Designing a nanobody against bacterial adenine phosphoribosyltransferase

How can a binder grip a surface where greasy side chains lie among acids and bases? This site on adenine phosphoribosyltransferase, a purine salvage enzyme, combines helix, strand and loop, and any polar group covered there gives up water and needs a new partner. All structures and binding effects below are computed estimates that await experimental testing.

The target sequence is: MDLKKNIGIFADFPKAGISFKDINSLILNPKAFRYAIDEMAKVAKALDANIVVIPEARGYIFGTPLAYLIGAGLVPVRKPGKLPGEVTSESYDLEYGSNIVEIQKDAIKPGDRVIIVDDLLATGGTMMAATKLIENLGGEISGIITLIELTELGGRELLKDYFVHSIVTYPY

The starting nanobody, 116 residues long, is: QVQLQESGGGLVQAGGSLRLSCAASGNTEDVYLYGWYRQAPGKEREFVAGITFYGTIYADSVKGRFTISRDNAKNTVYLQMNSLKPEDTAVYYCAAFARGKKTSYWGQGTQVTVSS

Here is the predicted structure of the unmutated complex.
Amino acid sequence: MDLKKNIGIFADFPKAGISFKDINSLILNPKAFRYAIDEMAKVAKALDANIVVIPEARGYIFGTPLAYLIGAGLVPVRKPGKLPGEVTSESYDLEYGSNIVEIQKDAIKPGDRVIIVDDLLATGGTMMAATKLIENLGGEISGIITLIELTELGGRELLKDYFVHSIVTYPY
Amino acid sequence: QVQLQESGGGLVQAGGSLRLSCAASGNTEDVYLYGWYRQAPGKEREFVAGITFYGTIYADSVKGRFTISRDNAKNTVYLQMNSLKPEDTAVYYCAAFARGKKTSYWGQGTQVTVSS
């Protein structure tokens, strides 16, 4: 199946110079959505993951059904102040500042085999911060799986020490 | 530390076959995935195939034509490439991914050229 036919492309959205990849048509189409999840599951099963970590918010769309399908636990990574209990945090740099993400301290146990799942790999900052959160809790990252990769934005190079798999790619 | 050495590249006609080998040495006990990647001139390095203890992974462009396998006794990973097409022309790299915060390891690459 050609999943790109189900991904909208919007020039200069939300701002000039951005080629926005819209997944809403993909997730609305039950055959396309199922196909995307099934392809991710083939990869996840080869990695023998018992935990799926999902960055909010769009990581939830793909990681939740994937975790259900492979029988793995599901762990969110969220913006500050969104998770209850004890959390640990990491920052990552943006072009115009930095962001912080958090994970609950008891969500990952040493020796957990973790994959991180998101809709898009661009510059990789959020993903790299997530890897640090997981590894600081003793988790072992077996891979990073995304629906879309923007290959010219350098996220794969930033994450070169991890296995990164993307279902579809665009230059930008 | 893991060292990887590729071999088996060469010139082949379209429709032909090649088998690439990747000999792994050093501290390989923490490697959880061996992979083959390729890079054509002017293009980004792309994933071709991967093998773990639990299974294999293939890029859509090579599925059904390429087979990754491993010989544990020789500590060697193979890529059997059948029904080769001119678009398979690239430098092929072996990669190893180890557990923990360790780095990935890469070979020097082997050239595969598929003539029409």

Numbering runs sequentially along each chain, not by an antibody scheme. Each step changes the binder and compares it with the baseline, the best design so far. CDR1, CDR2 and CDR3 are the nanobody's binding loops.

Step 1. In CDR2, Y54 rests against the target's A46 and D48 and hydrogen bonds to D48. Does Y54F damage binding? Prediction: it doesn't; binding is about stable. Phenylalanine keeps both packing contacts but loses the hydrogen bond, which suggests that the hydroxyl adds little. The baseline stays.

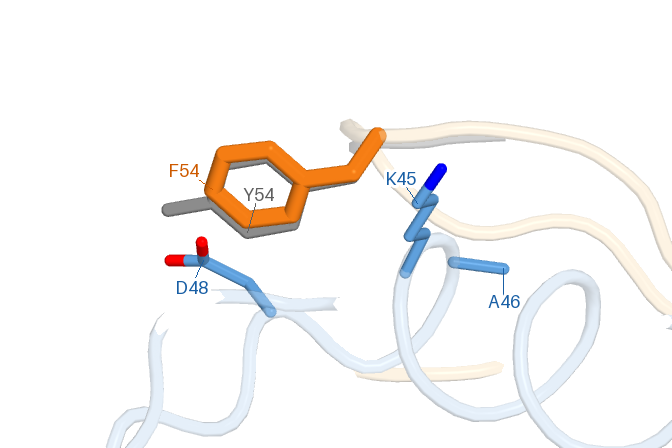
Y54F beside target K45, A46 and D48, with the old side chain gray, the new one orange and target residues blue. Dashes in these pictures mark polar contacts in a single prediction; the discussion ignores those that don't recur across predictions.

Step 2. L33 in CDR1 lies against the target's F163, while K101 in CDR3 has no steady partner. Is L33G+K101I deleterious to binding? Prediction: yes, severely. No reliable bound arrangement emerges, and the pair is dropped. Stripping away the leucine's hydrophobic contact is a plausible cause, but the two changes cannot be separated.

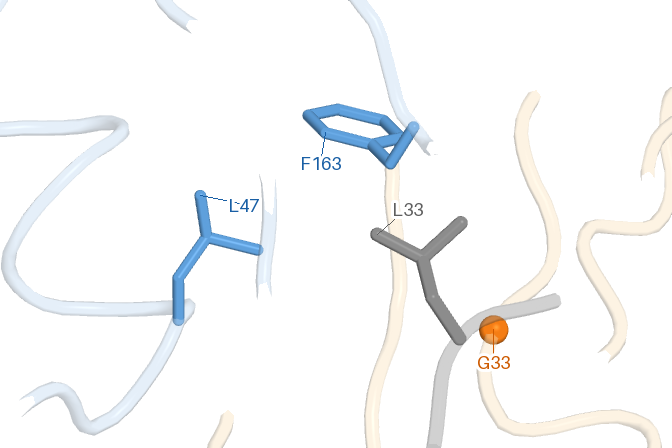
L33G with target L47 and F163.

Step 3. How does affinity respond to L33Y alone, which puts a ring where leucine meets the target's F163? Prediction: affinity falls sharply. Tyrosine still touches F163, so the contacts do not explain the loss. Its larger, stiffer, more polar side chain may fit this spot poorly. Leucine stays.

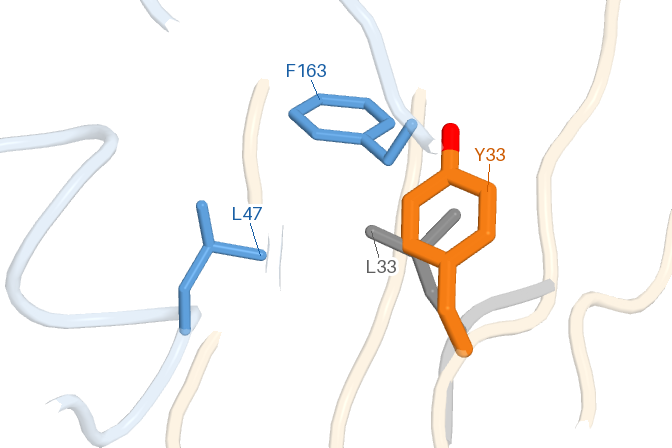
L33Y with target L47 and F163.

Step 4. T52 in CDR2 touches the target's helical A46 and hydrogen bonds to its backbone. Does the T52L variant hold on more tightly? Prediction: seemingly not; its grip loosens greatly. The model finds no convincing placement. Leucine is bulkier and lacks a hydroxyl, so it probably both crowds the helix and forfeits the bond. Threonine stays.

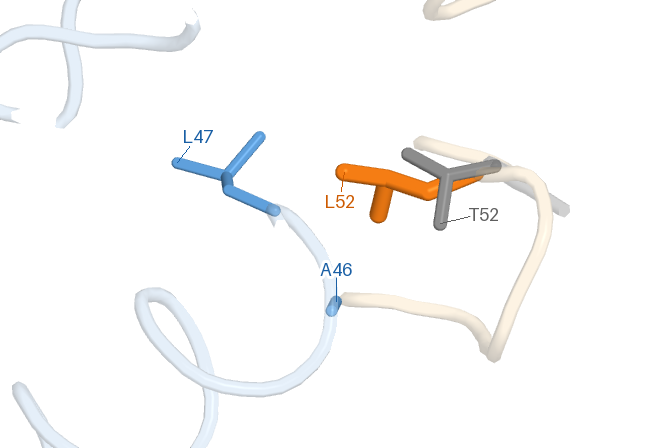
T52L, laid onto the earlier design's pose, with target A46 and L47.

Step 5. T103 in CDR3 only grazes the target's D161. Does T103A strengthen or weaken binding? Prediction: it strengthens it. Alanine also just brushes D161, but the neighbouring binder residue K102 now meets the target's Y162. Removing a branched side chain may let the loop settle closer. T103A enters the baseline.

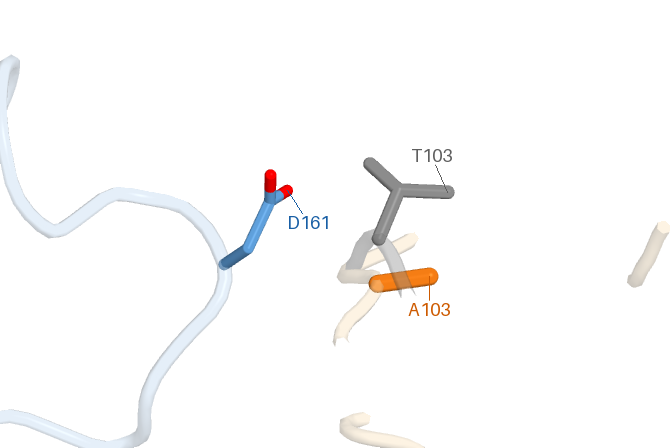
T103A with target D161.

Step 6. L33 contacts the target's F163, and T52 bonds to the backbone of the target's A46. Is L33Y+T52I affinity-enhancing or affinity-reducing? Prediction: strongly reducing. No dependable pose appears, and the pair is set aside. Tyrosine was already costly alone, and isoleucine keeps threonine's branching without its hydroxyl, so both may contribute.

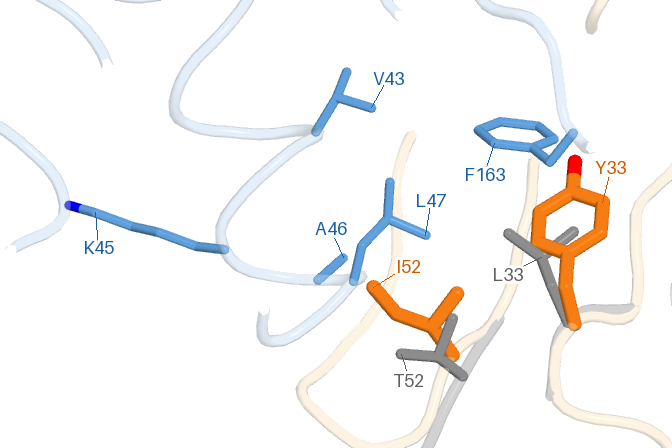
L33Y+T52I, laid onto the earlier design's pose, with target V43, K45, A46, L47 and F163.

Step 7. Y32 in CDR1 leans on the target's S142. Does Y32F harm binding? Prediction: it doesn't; binding barely moves. The ring keeps S142 and adds the target's L47. The binder's R99 also reaches the target's I141 and R113, bringing two positive charges together. Extra packing and repulsion may cancel. The baseline keeps tyrosine.

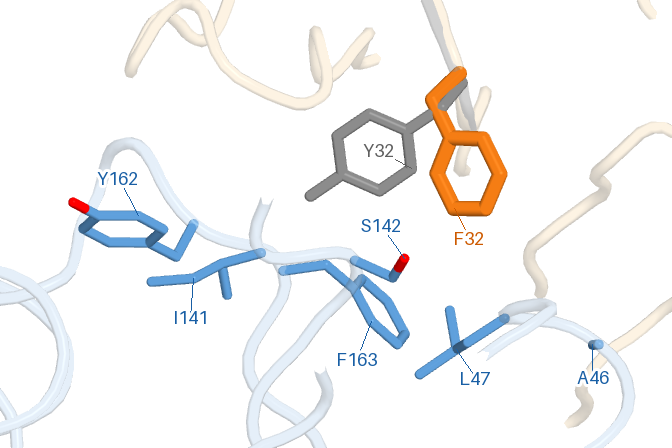
Y32F with target A46, L47, I141, S142, Y162 and F163.

Step 8. With A103 now in the baseline, leucine 33 still sits against the target's F163. Is L33Y deleterious in this setting? Prediction: yes, heavily. Tyrosine retains the contact, but the binder's framework residue F47 loses its own hold on F163. The bigger ring may disturb how the binder closes around that side chain. Leucine remains.

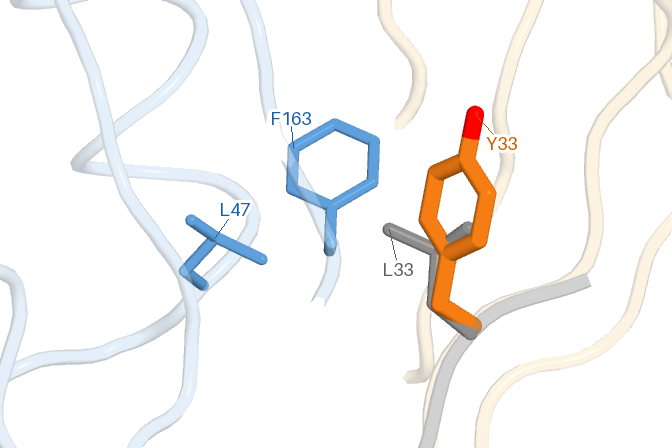
L33Y with target L47 and F163.

Step 9. Y54 covers the target's A46 and D48 and hydrogen bonds to the latter, while K101 makes no lasting contact. What happens to affinity with Y54A+K101P? Prediction: affinity rises. Alanine touches only A46, and the binder's F53 takes over the packing against D48. Proline has no steady target contact, though it may stiffen CDR3. Neither change can claim the gain alone, and both join the baseline.

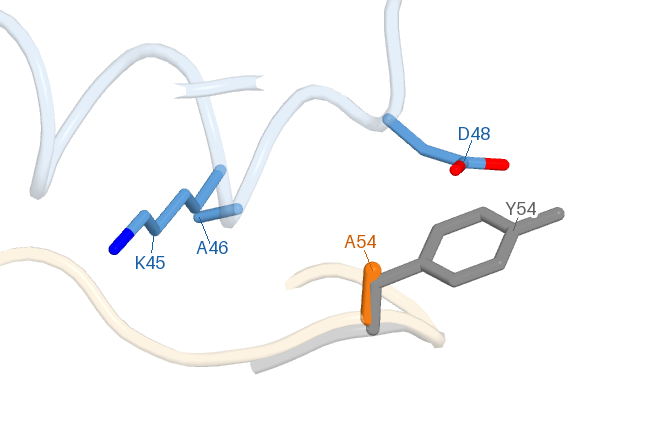
Y54A with target K45, A46 and D48.

Step 10. In CDR2, G55 skims the target's A46, and I57 nestles against the target's V43, A46 and F163. Does the G55A+I57K variant grip more tightly? Prediction: seemingly not; its hold is far weaker. No credible complex emerges, and the baseline stands. Burying lysine's charge in a hydrophobic patch is probably costly, although losing glycine's flexibility could also matter.

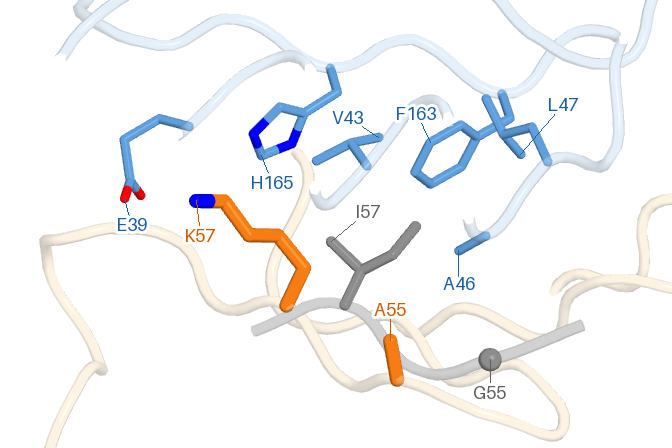
G55A+I57K with target E39, V43, A46, L47, F163 and H165.

Step 11. A54 now touches just the target's A46. Does A54V strengthen or weaken binding? Prediction: neither; binding stays about the same. Valine reaches the target's D48 as well, but the binder's F53 lets go of it. One contact apparently replaces another, and alanine stays.

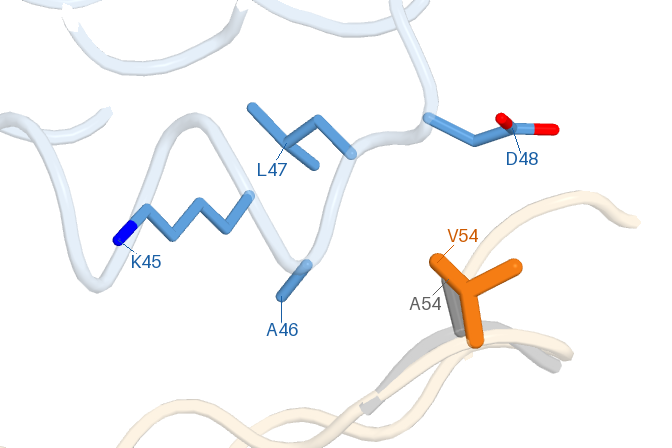
A54V with target K45, A46, L47 and D48.

Step 12. L33 presses on the target's F163, while T52 touches and hydrogen bonds to the target's A46. Is L33M+T52V affinity-enhancing or affinity-reducing? Prediction: greatly reducing. Both replacements keep their packing partners, but valine cannot make the hydrogen bond. The binder's Y32 also loses a bond to the F163 backbone, and F53 leaves the target's D48. Since valine is close to threonine in size, the missing hydroxyl is a suspect, though methionine may share the blame. Neither is kept.

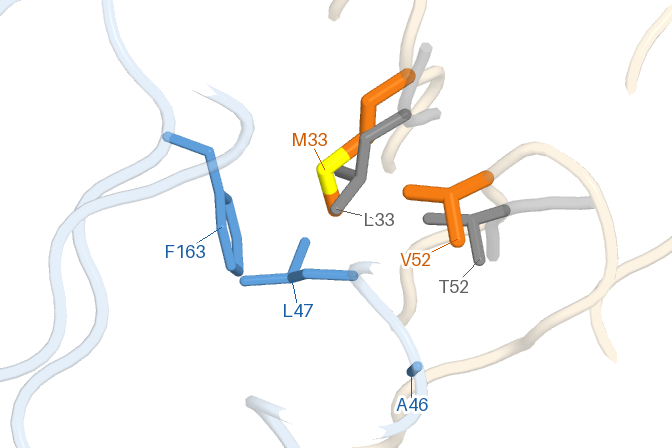
L33M+T52V with target A46, L47 and F163.

Step 13. G100 in CDR3 has no consistent contact with the target. Does G100F impair binding? Prediction: it doesn't; binding is essentially unchanged. The ring lands on the target's E140, and the binder's A54 picks up the target's D48. An acidic side chain probably offers a hydrophobic ring little reward. Glycine stays.

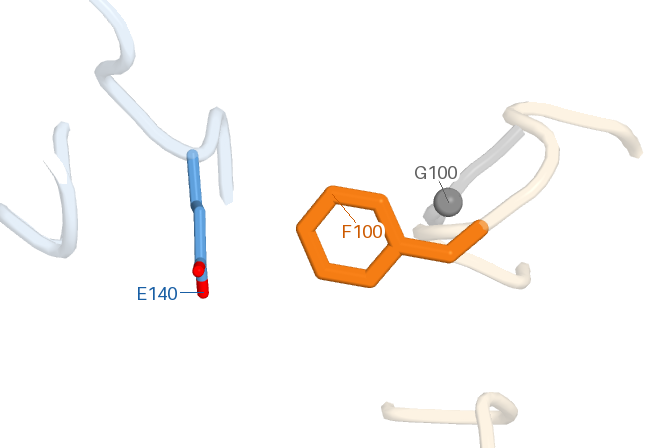
G100F with target E140.

Step 14. G55 lies just within reach of the target's A46. Is G55N deleterious to binding? Prediction: yes, plainly. Asparagine settles against A46, while the binder's A54 loses that contact. A side chain here may push the CDR2 turn out of place, which would also fit the result with G55A+I57K. The baseline is unchanged.

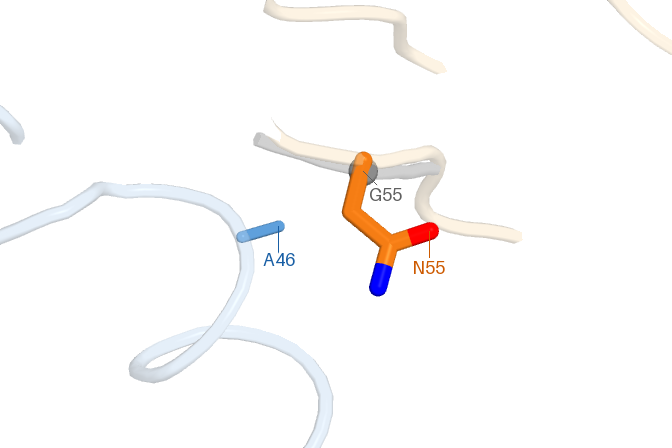
G55N with target A46.

Step 15. K102 in CDR3 forms a salt bridge with the target's E135, and both touches and hydrogen bonds to the target's Y162. How does K102G affect affinity? Prediction: affinity rises. Those side-chain interactions vanish, as does a bond from the binder's D60 to the target's Y35. Instead, the glycine backbone bonds to E135, A103 makes a backbone-to-backbone bond with the target's D161, and the binder's F97 and S104 pack against D161. Glycine likely lets the loop lie closer, outweighing an exposed salt bridge. K102G is carried forward.

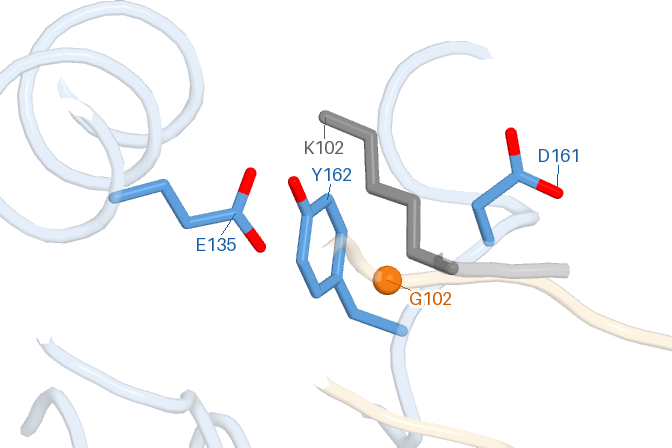
K102G with target E135, D161 and Y162.

Step 16. I57 spans the target's V43, A46 and F163. Does the I57T variant hold on more tightly? Prediction: seemingly not; its grip loosens. The binder adopts a different pose, with threonine bonding to the A46 backbone and touching the target's D48. A smaller, polar side chain probably cannot anchor the hydrophobic patch, consistent with the result for G55A+I57K. Isoleucine stays.

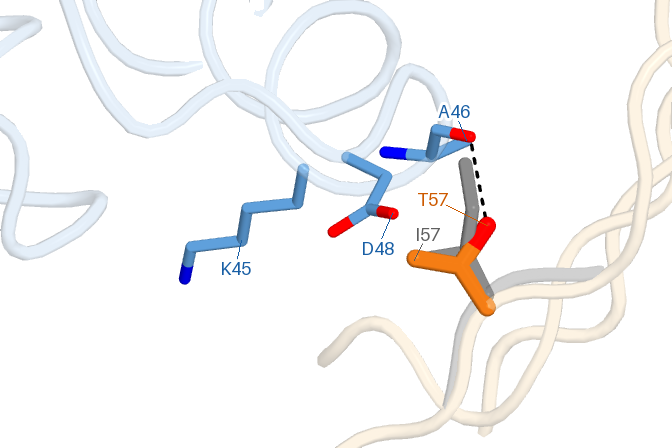
I57T, with the old binder laid onto the new pose, beside target K45, A46 and D48.

The best design overall carries Y54A+K101P+K102G+T103A. It is predicted to bind far better than the start, with a confidently modelled interface.

Its sequence is: QVQLQESGGGLVQAGGSLRLSCAASGNTEDVYLYGWYRQAPGKEREFVAGITFAGTIYADSVKGRFTISRDNAKNTVYLQMNSLKPEDTAVYYCAAFARGPGASYWGQGTQVTVSS

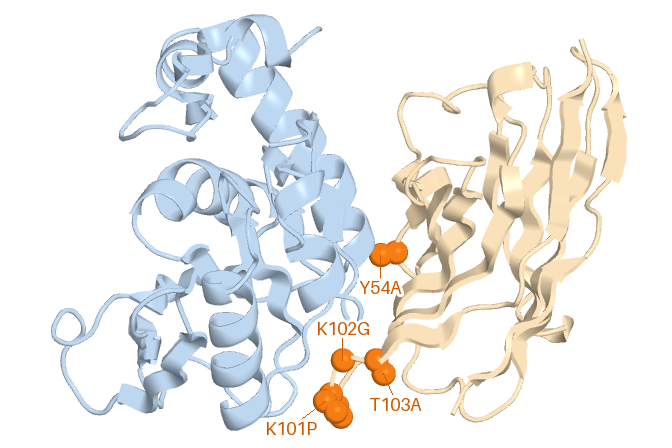
The whole final complex, with the target pale blue, the binder pale orange and side chains that differ from the start as orange spheres.

What does this target want from a binder? The predictions favor a close hydrophobic fit around its F163, supplied by binder residues Y32, L33, F47, I57 and F97, with I57 also covering the target's V43 and A46. Leucine at 33 and isoleucine at 57 outperform every variant that replaces them. Against the target's A46, the predictions favor threonine at 52, small and able to bond to the backbone, and glycine at 55. Binder position 54 is more forgiving and does not appear to need a hydrogen bond to the target's D48.

In CDR3, the predictions favor small residues at 102 and 103, whose backbones bond to the target's E135 and D161, alongside S104 bonding to the target's K160 and D161. The final model also pairs binder R99 with target E140 and binder K63 with target E39, though no step tests either pair directly.

The changes to avoid, on these predictions, are tyrosine at 33, a purely hydrophobic residue at 52, asparagine at 55 and a polar or charged residue at 57. Added contacts alone, like those from phenylalanine at 100, bring no predicted gain.